Researcher: The target is replication factor A protein 3 from Rhizopus, possibly just one domain of it, and the binder is an antibody Fv.

Target sequence: MTDIPSGKLVLLRDLHKCRKGDTVRITGIWEVQEGFTGILSYEGIEVEVRMDYQADISLNGHLVQCIGEILEEPTFGILRINGRILRNVDMLDMELYEKVTDLVNKTLNQ

Starting design: VH: EVQLVQSGAEVKKPGESLNISCKASGYSFTDYYIAWVRQLPGKGLEWMGIINPEKSATRYSPSFQGQVTISADKSISTAYLQWRSLKASDSAVYYCARRPPLHWGLDLWGRGTLVTVSS VL: QSVLTQPPSVSGAPGQRVTISCAGSSSSSVGRGSRYWYQQLPGTAPKLLIYGNDKRASGVPDRFSGSKSGTSASLAITGLQAEDEADYYCQSFDFSSNAQIVFGTGTKVTVL

Predicted structure:
Amino acid sequence: MTDIPSGKLVLLRDLHKCRKGDTVRITGIWEVQEGFTGILSYEGIEVEVRMDYQADISLNGHLVQCIGEILEEPTFGILRINGRILRNVDMLDMELYEKVTDLVNKTLNQ
Amino acid sequence: EVQLVQSGAEVKKPGESLNISCKASGYSFTDYYIAWVRQLPGKGLEWMGIINPEKSATRYSPSFQGQVTISADKSISTAYLQWRSLKASDSAVYYCARRPPLHWGLDLWGRGTLVTVSS
Amino acid sequence: QSVLTQPPSVSGAPGQRVTISCAGSSSSSVGRGSRYWYQQLPGTAPKLLIYGNDKRASGVPDRFSGSKSGTSASLAITGLQAEDEADYYCQSFDFSSNAQIVFGTGTKVTVL
Repeated sequence: MTDIPSGKLVLLRDLHKCRKGDTVRITGIWEVQEGFTGILSYEGIEVEVRMDYQADISLNGHLVQCIGEILEEPTFGILRINGRILRNVDMLDMELYEKVTDLVNKTLNQ
Repeated sequence: EVQLVQSGAEVKKPGESLNISCKASGYSFTDYYIAWVRQLPGKGLEWMGIINPEKSATRYSPSFQGQVTISADKSISTAYLQWRSLKASDSAVYYCARRPPLHWGLDLWGRGTLVTVSS
Repeated sequence: QSVLTQPPSVSGAPGQRVTISCAGSSSSSVGRGSRYWYQQLPGTAPKLLIYGNDKRASGVPDRFSGSKSGTSASLAITGLQAEDEADYYCQSFDFSSNAQIVFGTGTKVTVL
């Protein structure tokens, strides 16, 4: 398998509904922590993202889209992602993005 | 009305058991977590532990592991904090508080249960 | 030692600005975590003021504001009023292993 799944479009507020191993596409403000780990956050919701490489330092403080997989079941709302791709998306209108995402997920019976 | 209603004040002797309750109303009990917080007289806030009522899963602060039992009965939207044998040092106000799945703040608090354990 | 340290007390005259610091260690995930702030009026339960470092909870006046830089965070109260006299607690979340809620040491605000 050479292709990575595109990942389900998920708002941070809905990420706790996903299952371990799900491939997700999520969006938030990126802040570097330590090692290859960072926090992706939006409107007070925080997700720990563990990369297997050092992320581009220029992403720190920017709106970032992450594609990755859910590391563990969020029994206490601990949101942890094994991150594969990080991409600057500063041009994204988050209010519109949220509305479109909700509409798409409602249409796809998600 | 969205609220957490705690059981009334308790006056106990050392060695007695105690079960205090926290009843939720006005929201879906199993969509949120319930945390317990102790406040010793004149002191600050101490997190004791948390329960996921949907899964009946609990997690305790290391300081409280083995000291109390946290449980919930989702059929009546109620969480509990239990002691098998109270000590005088357990005299405090105990709060239950709701934690939403979306962040780590405690956005709804009970009024507290005053527990007095006289030696 | 203490993971989230606050000054024991701060004071100000009505109309003035006070700030409350909340310092964490750079060597712990608690110190790097987002901050939450609570007001506890005398004889009452705590009330959430600020979540996610700088977002006001519903119904909280805009004279309350939060900020964070590195492992140090701050709550500011402008236009200080007599009813602001209370205890204030910061809080963080420990991502390291058990996902524990951690409260700061608490600060008493006195209105002169």

Where does the antibody sit?

Modeller: Across several strands carrying Ile39, Glu46 and Glu48, the loops around Gly44 and Phe76, and helical Arg13 and His16. Binder residues are marked HC or LC for heavy or light chain, numbered sequentially along each; unmarked residues are the target's. All structures and binding outcomes here are computed, and none has been measured.

Researcher: Does HC Leu102Asp + LC Arg32Tyr + LC Gly52Asn improve the fit?

Modeller: No, predicted binding worsens, so the start remains our reference, the best design so far. HC Leu102 packs against Arg13 and Ile45, and LC Arg32 forms a salt bridge with Glu34. The variant has no reliable pose, but losing that charge pair or putting a carboxylate beside Ile45 could hurt.

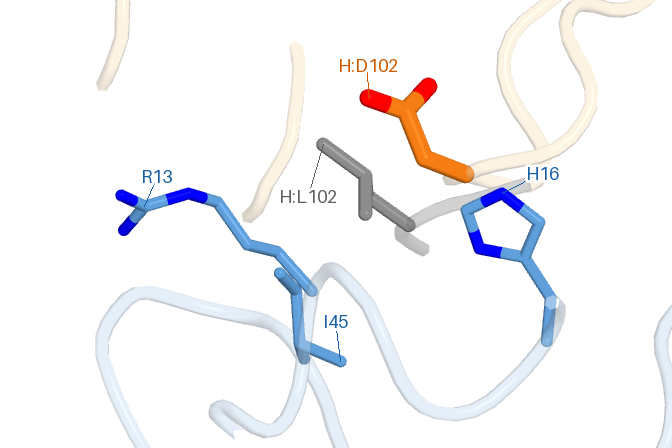
HC Leu102Asp near Arg13, His16 and Ile45, with the old side chain gray, the new orange and target residues blue. The close-ups each come from a single predicted structure, whose polar contacts are dashed; a bond that most other predictions lack is treated as absent in the text.

Researcher: What is the net effect of HC Ile50Val + HC Asn52Ala?

Modeller: A predicted loss. Both original residues touch Phe76, and HC Asn52 also hydrogen-bonds to the Thr75 backbone. The new arrangement is uncertain, though two smaller side chains may leave the ring poorly enclosed.

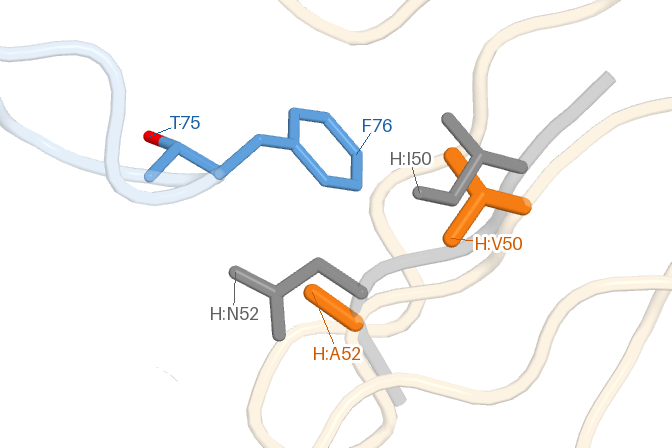
HC Ile50Val + HC Asn52Ala beside Thr75 and Phe76.

Researcher: Will HC Arg59Trp + HC Pro101Gln bind worse?

Modeller: Yes, far worse in the prediction, with no dependable pose. HC Arg59 lies against Phe76, where rigid tryptophan may not fit. HC Pro101 has no steady contact, but replacing it could loosen CDR-H3.

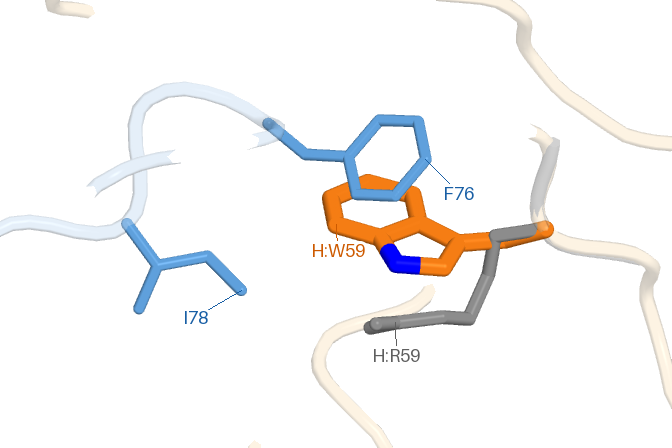
HC Arg59Trp near Phe76 and Ile78, overlaid on the earlier design's pose.

Researcher: Tighter or looser after LC Ser34Asp + LC Phe95Trp?

Modeller: Tighter, as modelled, and this becomes the reference. LC Phe95 packs on Glu48 and bonds to Arg80 through its backbone; tryptophan spreads across Ile39, Glu46, Val47, Glu48, Ile78 and Arg80. That coverage plausibly helps. LC Asp34 trades serine's hydrogen bond to Glu46 for a backbone one and brings like charges close, so it may simply be tolerated.

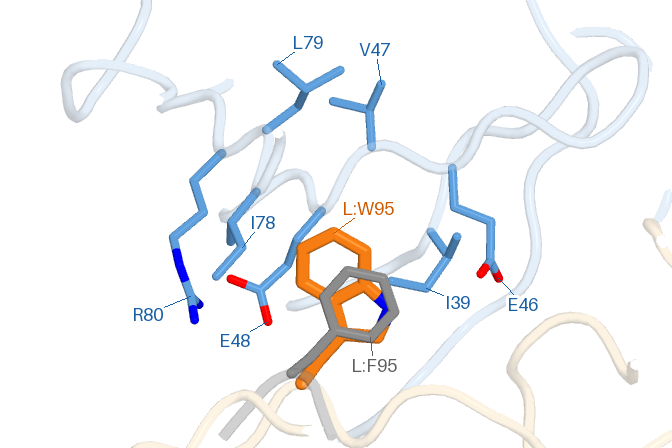
LC Phe95Trp among Ile39, Glu46, Glu48, Ile78 and Arg80.

Researcher: Gain, loss or no change from HC Arg99Tyr + HC Leu102Asn + LC Gly33Ser?

Modeller: A large predicted loss. In the reference, HC Arg99 hydrogen-bonds to the Phe76 backbone, HC Leu102 contacts Arg13, His16 and Ile45, and LC Gly33 grazes Gln33 and Glu46. Tyrosine might disrupt the backbone bond, but without a trustworthy pose the cause stays open.

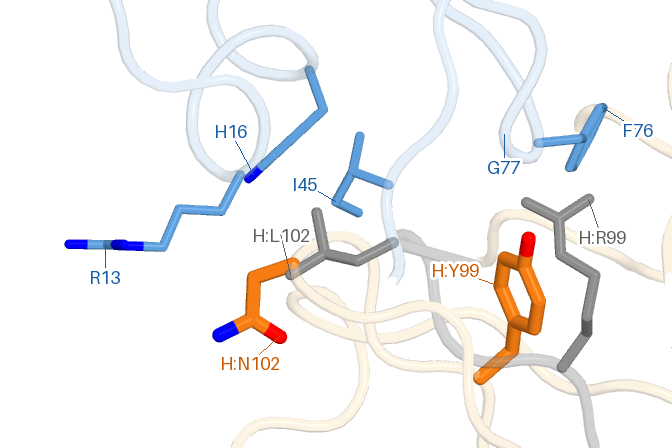
HC Arg99Tyr + HC Leu102Asn with Arg13, His16, Ile45 and Phe76.

Researcher: Does HC Asn52Asp + HC Trp104Phe + LC Ile101Trp make a better interface?

Modeller: Yes, predicted binding improves, giving a new reference. LC Trp101 reaches Phe76, where isoleucine has no steady contact. HC Asp52 stays against that ring without the Thr75 bond. HC Phe104 packs on Glu46 and Gly77, giving up tryptophan's Ile78 contact and Glu46 hydrogen bond, while LC Trp95 gains a bond to Glu46. Fuller enclosure of Phe76 may help, though the swaps can't be separated.

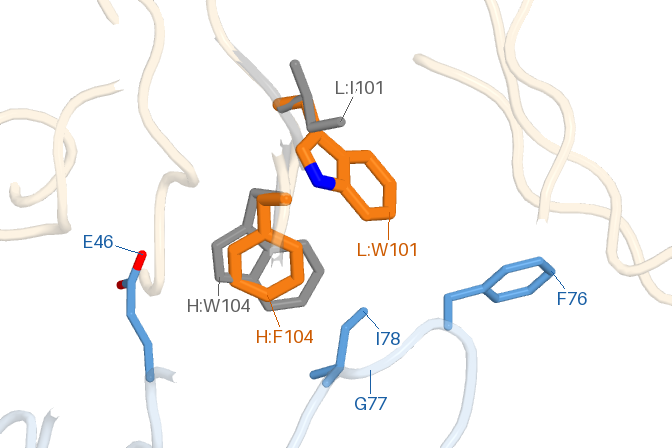
HC Trp104Phe + LC Ile101Trp around Glu46, Phe76, Gly77 and Ile78.

Researcher: What is the net result of HC Tyr33Ile + LC Lys55Ser + LC Trp95Glu?

Modeller: A large computed loss, and no reliable pose. The swaps remove a ring from beside Phe76, the LC Lys55 salt bridge to Glu43, and the broad packing of LC Trp95. Glutamate would also probably be repelled by Glu46 and Glu48.

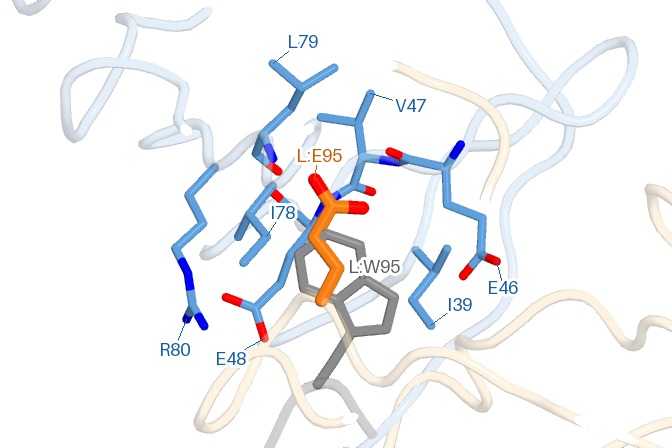
LC Trp95Glu near Ile39, Glu46 and Glu48, overlaid on the earlier design's pose.

Researcher: Is LC Ser29Tyr + LC Gly33Asn going to bind worse?

Modeller: Yes, it is predicted to. LC Tyr29 keeps serine's Gln33 contact, adds Glu34 and hydrogen-bonds to Thr37, while LC Asn33, like glycine, only brushes the target. The contacts don't explain the drop.

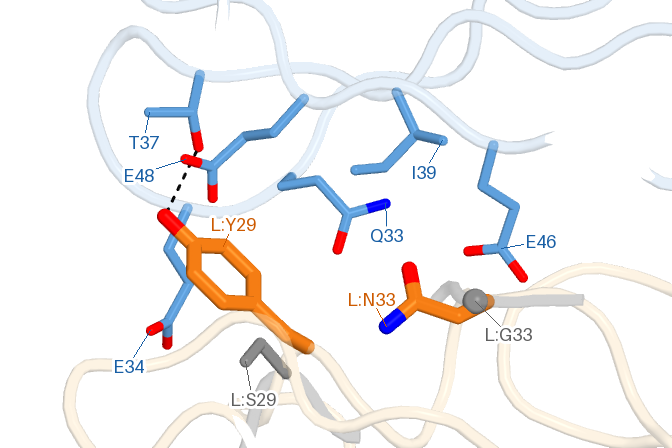
LC Ser29Tyr + LC Gly33Asn near Gln33, Glu34, Thr37 and Glu46.

Researcher: Tighter or looser with HC Ala57Lys + HC Phe104Glu?

Modeller: Much looser in the model, with the pose unresolved. HC Ala57 touches Phe76, and HC Phe104 rests on Glu46 and Gly77. Lysine could crowd the first spot, and glutamate would replace a ring with negative charge beside Glu46.

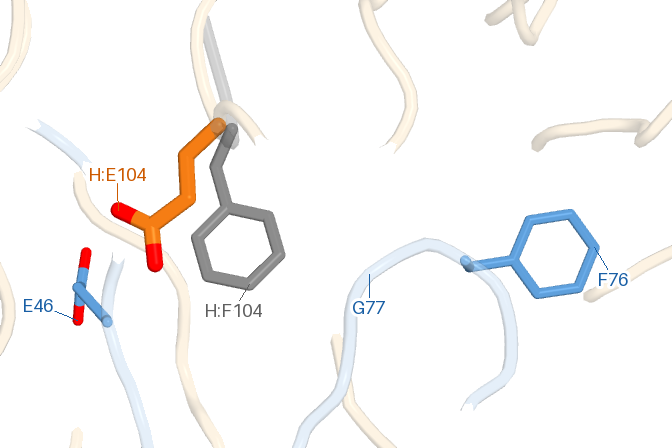
HC Phe104Glu near Glu46, Phe76 and Gly77, overlaid on the earlier design's pose.

Researcher: Gain, loss or no change from HC Arg59Leu + LC Asp34Glu + LC Phe93Ile?

Modeller: A predicted loss. HC Arg59 and LC Phe93 both touch Ile78, and neither replacement does, although LC Ala99 picks it up. LC Glu34 adds a Gly44 contact but keeps its charge near Glu46. Poorer cover of hydrophobic Ile78 may be the cost.

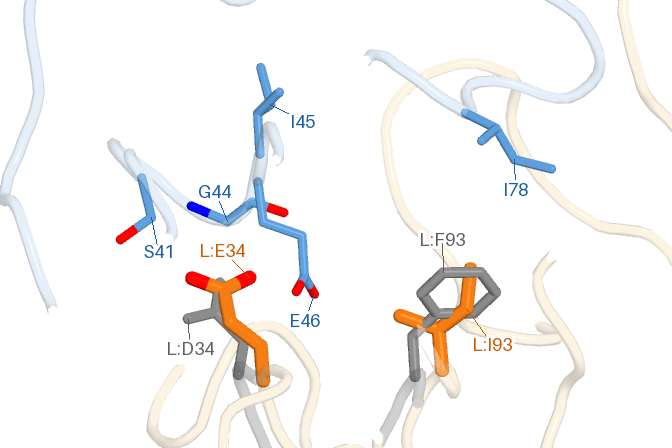
LC Asp34Glu + LC Phe93Ile with Gly44, Glu46 and Ile78.

Researcher: Does HC Tyr33Phe + HC Arg99Gln + HC Leu102Asn improve complementarity?

Modeller: Yes, computed binding improves, and this is now the reference. HC Phe33 loses tyrosine's hydrogen bond but still packs on Phe76, and HC Gln99 preserves arginine's bond to that backbone. HC Asn102 keeps the His16 and Ile45 contacts and bonds to the Arg13 backbone, while HC Pro101 gains His16. The same asparagine appears in an earlier losing design, so its companions evidently matter.

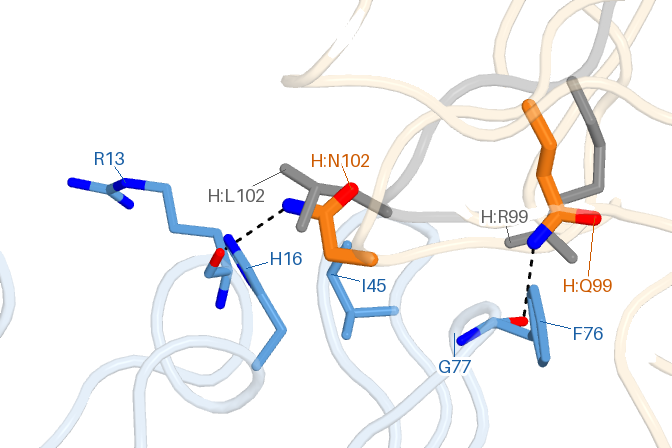
HC Arg99Gln + HC Leu102Asn with Arg13, His16, Ile45 and Phe76.

Researcher: What is the net effect of HC Ile51Val + LC Tyr36Ile + LC Gly52Glu?

Modeller: A large predicted loss. HC position 51 hardly touches Phe76 either way, and LC Ile36 loses tyrosine's faint contact with Gly44 and Glu46. LC Glu52 presses on Gly44, perhaps unfavorably given acidic Glu43 next door. Elsewhere, bonds form to Pro74 and Thr75, but CDR-H3 lets go of Arg13 and His16.

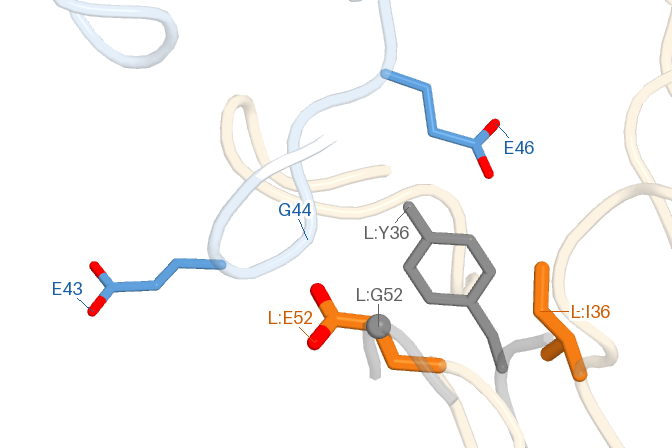
LC Tyr36Ile + LC Gly52Glu beside Glu43, Gly44 and Glu46.

Researcher: Will HC Ile50Leu + LC Asp34Ser + LC Tyr51His bind worse?

Modeller: No, about equally in the prediction, so the reference stays. HC Leu50 still meets Phe76, and LC His51 loses only marginal contacts with Glu43 and Gly44. LC Ser34 removes the like-charge pairing and hydrogen-bonds to Glu46 and the Gly44 backbone. Lost packing elsewhere, on Gln33 and Leu79, may offset that.

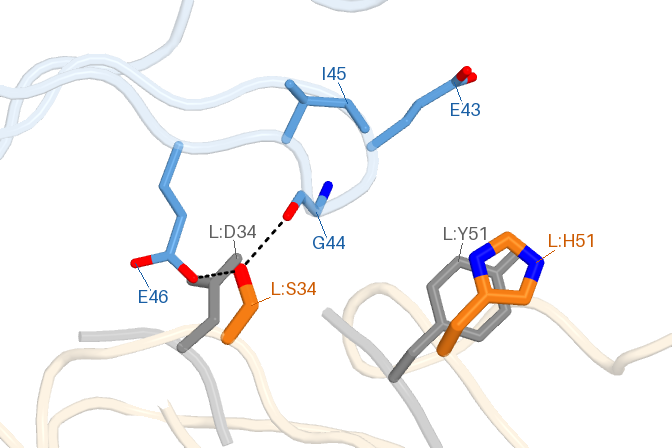
LC Asp34Ser + LC Tyr51His near Glu43, Gly44 and Glu46.

Researcher: Tighter or looser after LC Ser28Arg + LC Trp95Arg?

Modeller: Looser, as modelled. LC Arg28 only skims Glu34, where serine has no steady contact. LC Arg95 forms a salt bridge with Glu46 and keeps Ile39, but loses tryptophan's packing on Glu48, Ile78 and Leu79. Charge pairing seems a poor substitute for the broad ring.

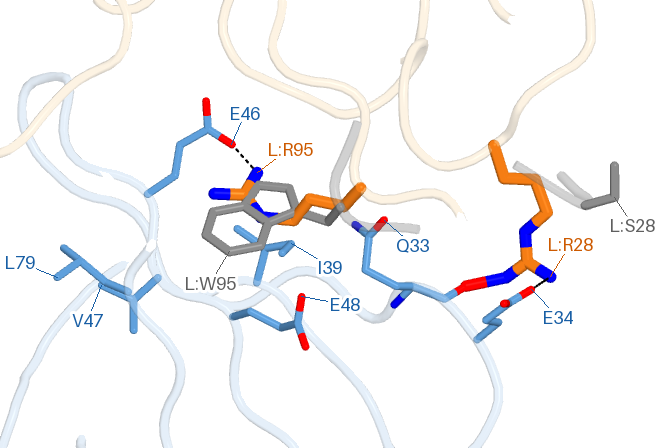
LC Ser28Arg + LC Trp95Arg with Glu34, Ile39, Glu46, Glu48 and Leu79.

Researcher: Gain, loss or no change from HC Phe104Tyr + LC Asp34Leu + LC Tyr36Phe?

Modeller: A large predicted loss. HC Tyr104 trades Ile78 for Glu46 and bonds to the Gly77 backbone. LC Leu34 extends beyond Glu46 to Ser41, Gly44 and Ile45, LC Phe36 stays peripheral, and LC Lys55 leaves Glu43. Leucine might hinder hydration of Glu46, but the contacts don't account for so large a fall.

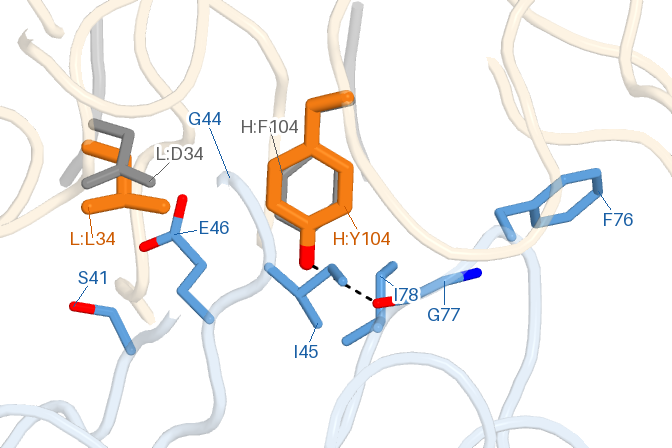
HC Phe104Tyr + LC Asp34Leu around Gly44, Glu46, Gly77 and Ile78.

Researcher: Does HC Asp31Ser + LC Trp95Phe + LC Trp101Thr improve the fit?

Modeller: No, predicted binding worsens. HC position 31 makes no steady contact either way. LC Phe95 regains a backbone bond to Arg80 but loses Ile78, Leu79 and the Glu46 hydrogen bond, and LC Thr101 doesn't reach Phe76. That suggests at least one tryptophan matters.

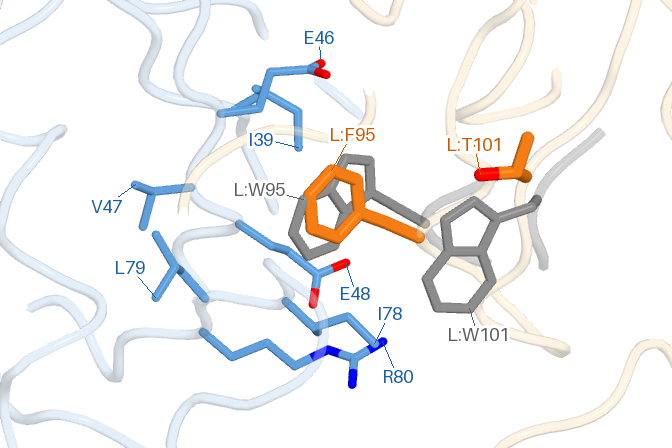
LC Trp95Phe + LC Trp101Thr with Ile39, Glu46, Ile78, Leu79 and Arg80.

Researcher: Which design comes out best overall?

Modeller: The one carrying HC Tyr33Phe + HC Asn52Asp + HC Arg99Gln + HC Leu102Asn + HC Trp104Phe + LC Ser34Asp + LC Phe95Trp + LC Ile101Trp. It is predicted to bind far better than the start, with a confidently modelled interface.

Final design: VH: EVQLVQSGAEVKKPGESLNISCKASGYSFTDYFIAWVRQLPGKGLEWMGIIDPEKSATRYSPSFQGQVTISADKSISTAYLQWRSLKASDSAVYYCARQPPNHFGLDLWGRGTLVTVSS VL: QSVLTQPPSVSGAPGQRVTISCAGSSSSSVGRGDRYWYQQLPGTAPKLLIYGNDKRASGVPDRFSGSKSGTSASLAITGLQAEDEADYYCQSFDWSSNAQWVFGTGTKVTVL

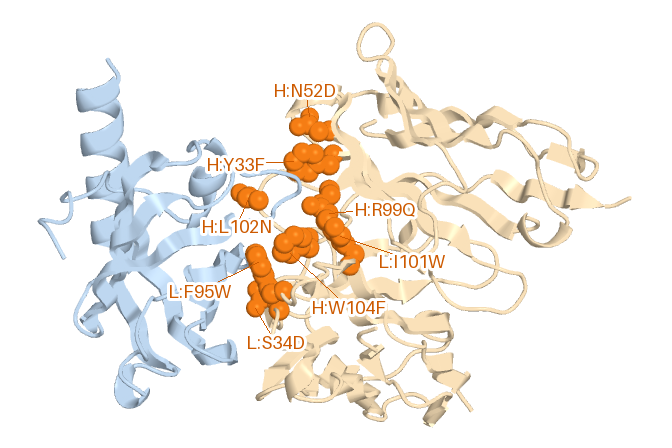
The whole final complex, target pale blue and binder pale orange, with side chains that differ from the start as orange spheres.

Researcher: So what does this target want from a binder?

Modeller: The predictions favor enclosing Phe76 with aromatic rings at HC 33 and LC 101, supported by HC Ile50, HC Asp52 and HC Arg59, while HC Gln99 bonds to its backbone. They favor tryptophan at LC 95, spanning the strands and bonding to Glu46, and phenylalanines at HC 104 and LC 93 covering Ile78. At the edges, HC Asn102 suits the Arg13 backbone, LC Lys55 meets Glu43, and LC 34 accepts a short polar side chain.

Since the swaps come in groups, these preferences are inferences. The predictions argue against shrinking the side chains around Phe76, replacing the rings at LC 95 or HC 104 with charged groups, and adding glutamate beside the acidic stretch from Glu43 to Glu48. Extra contacts alone don't guarantee better predicted binding.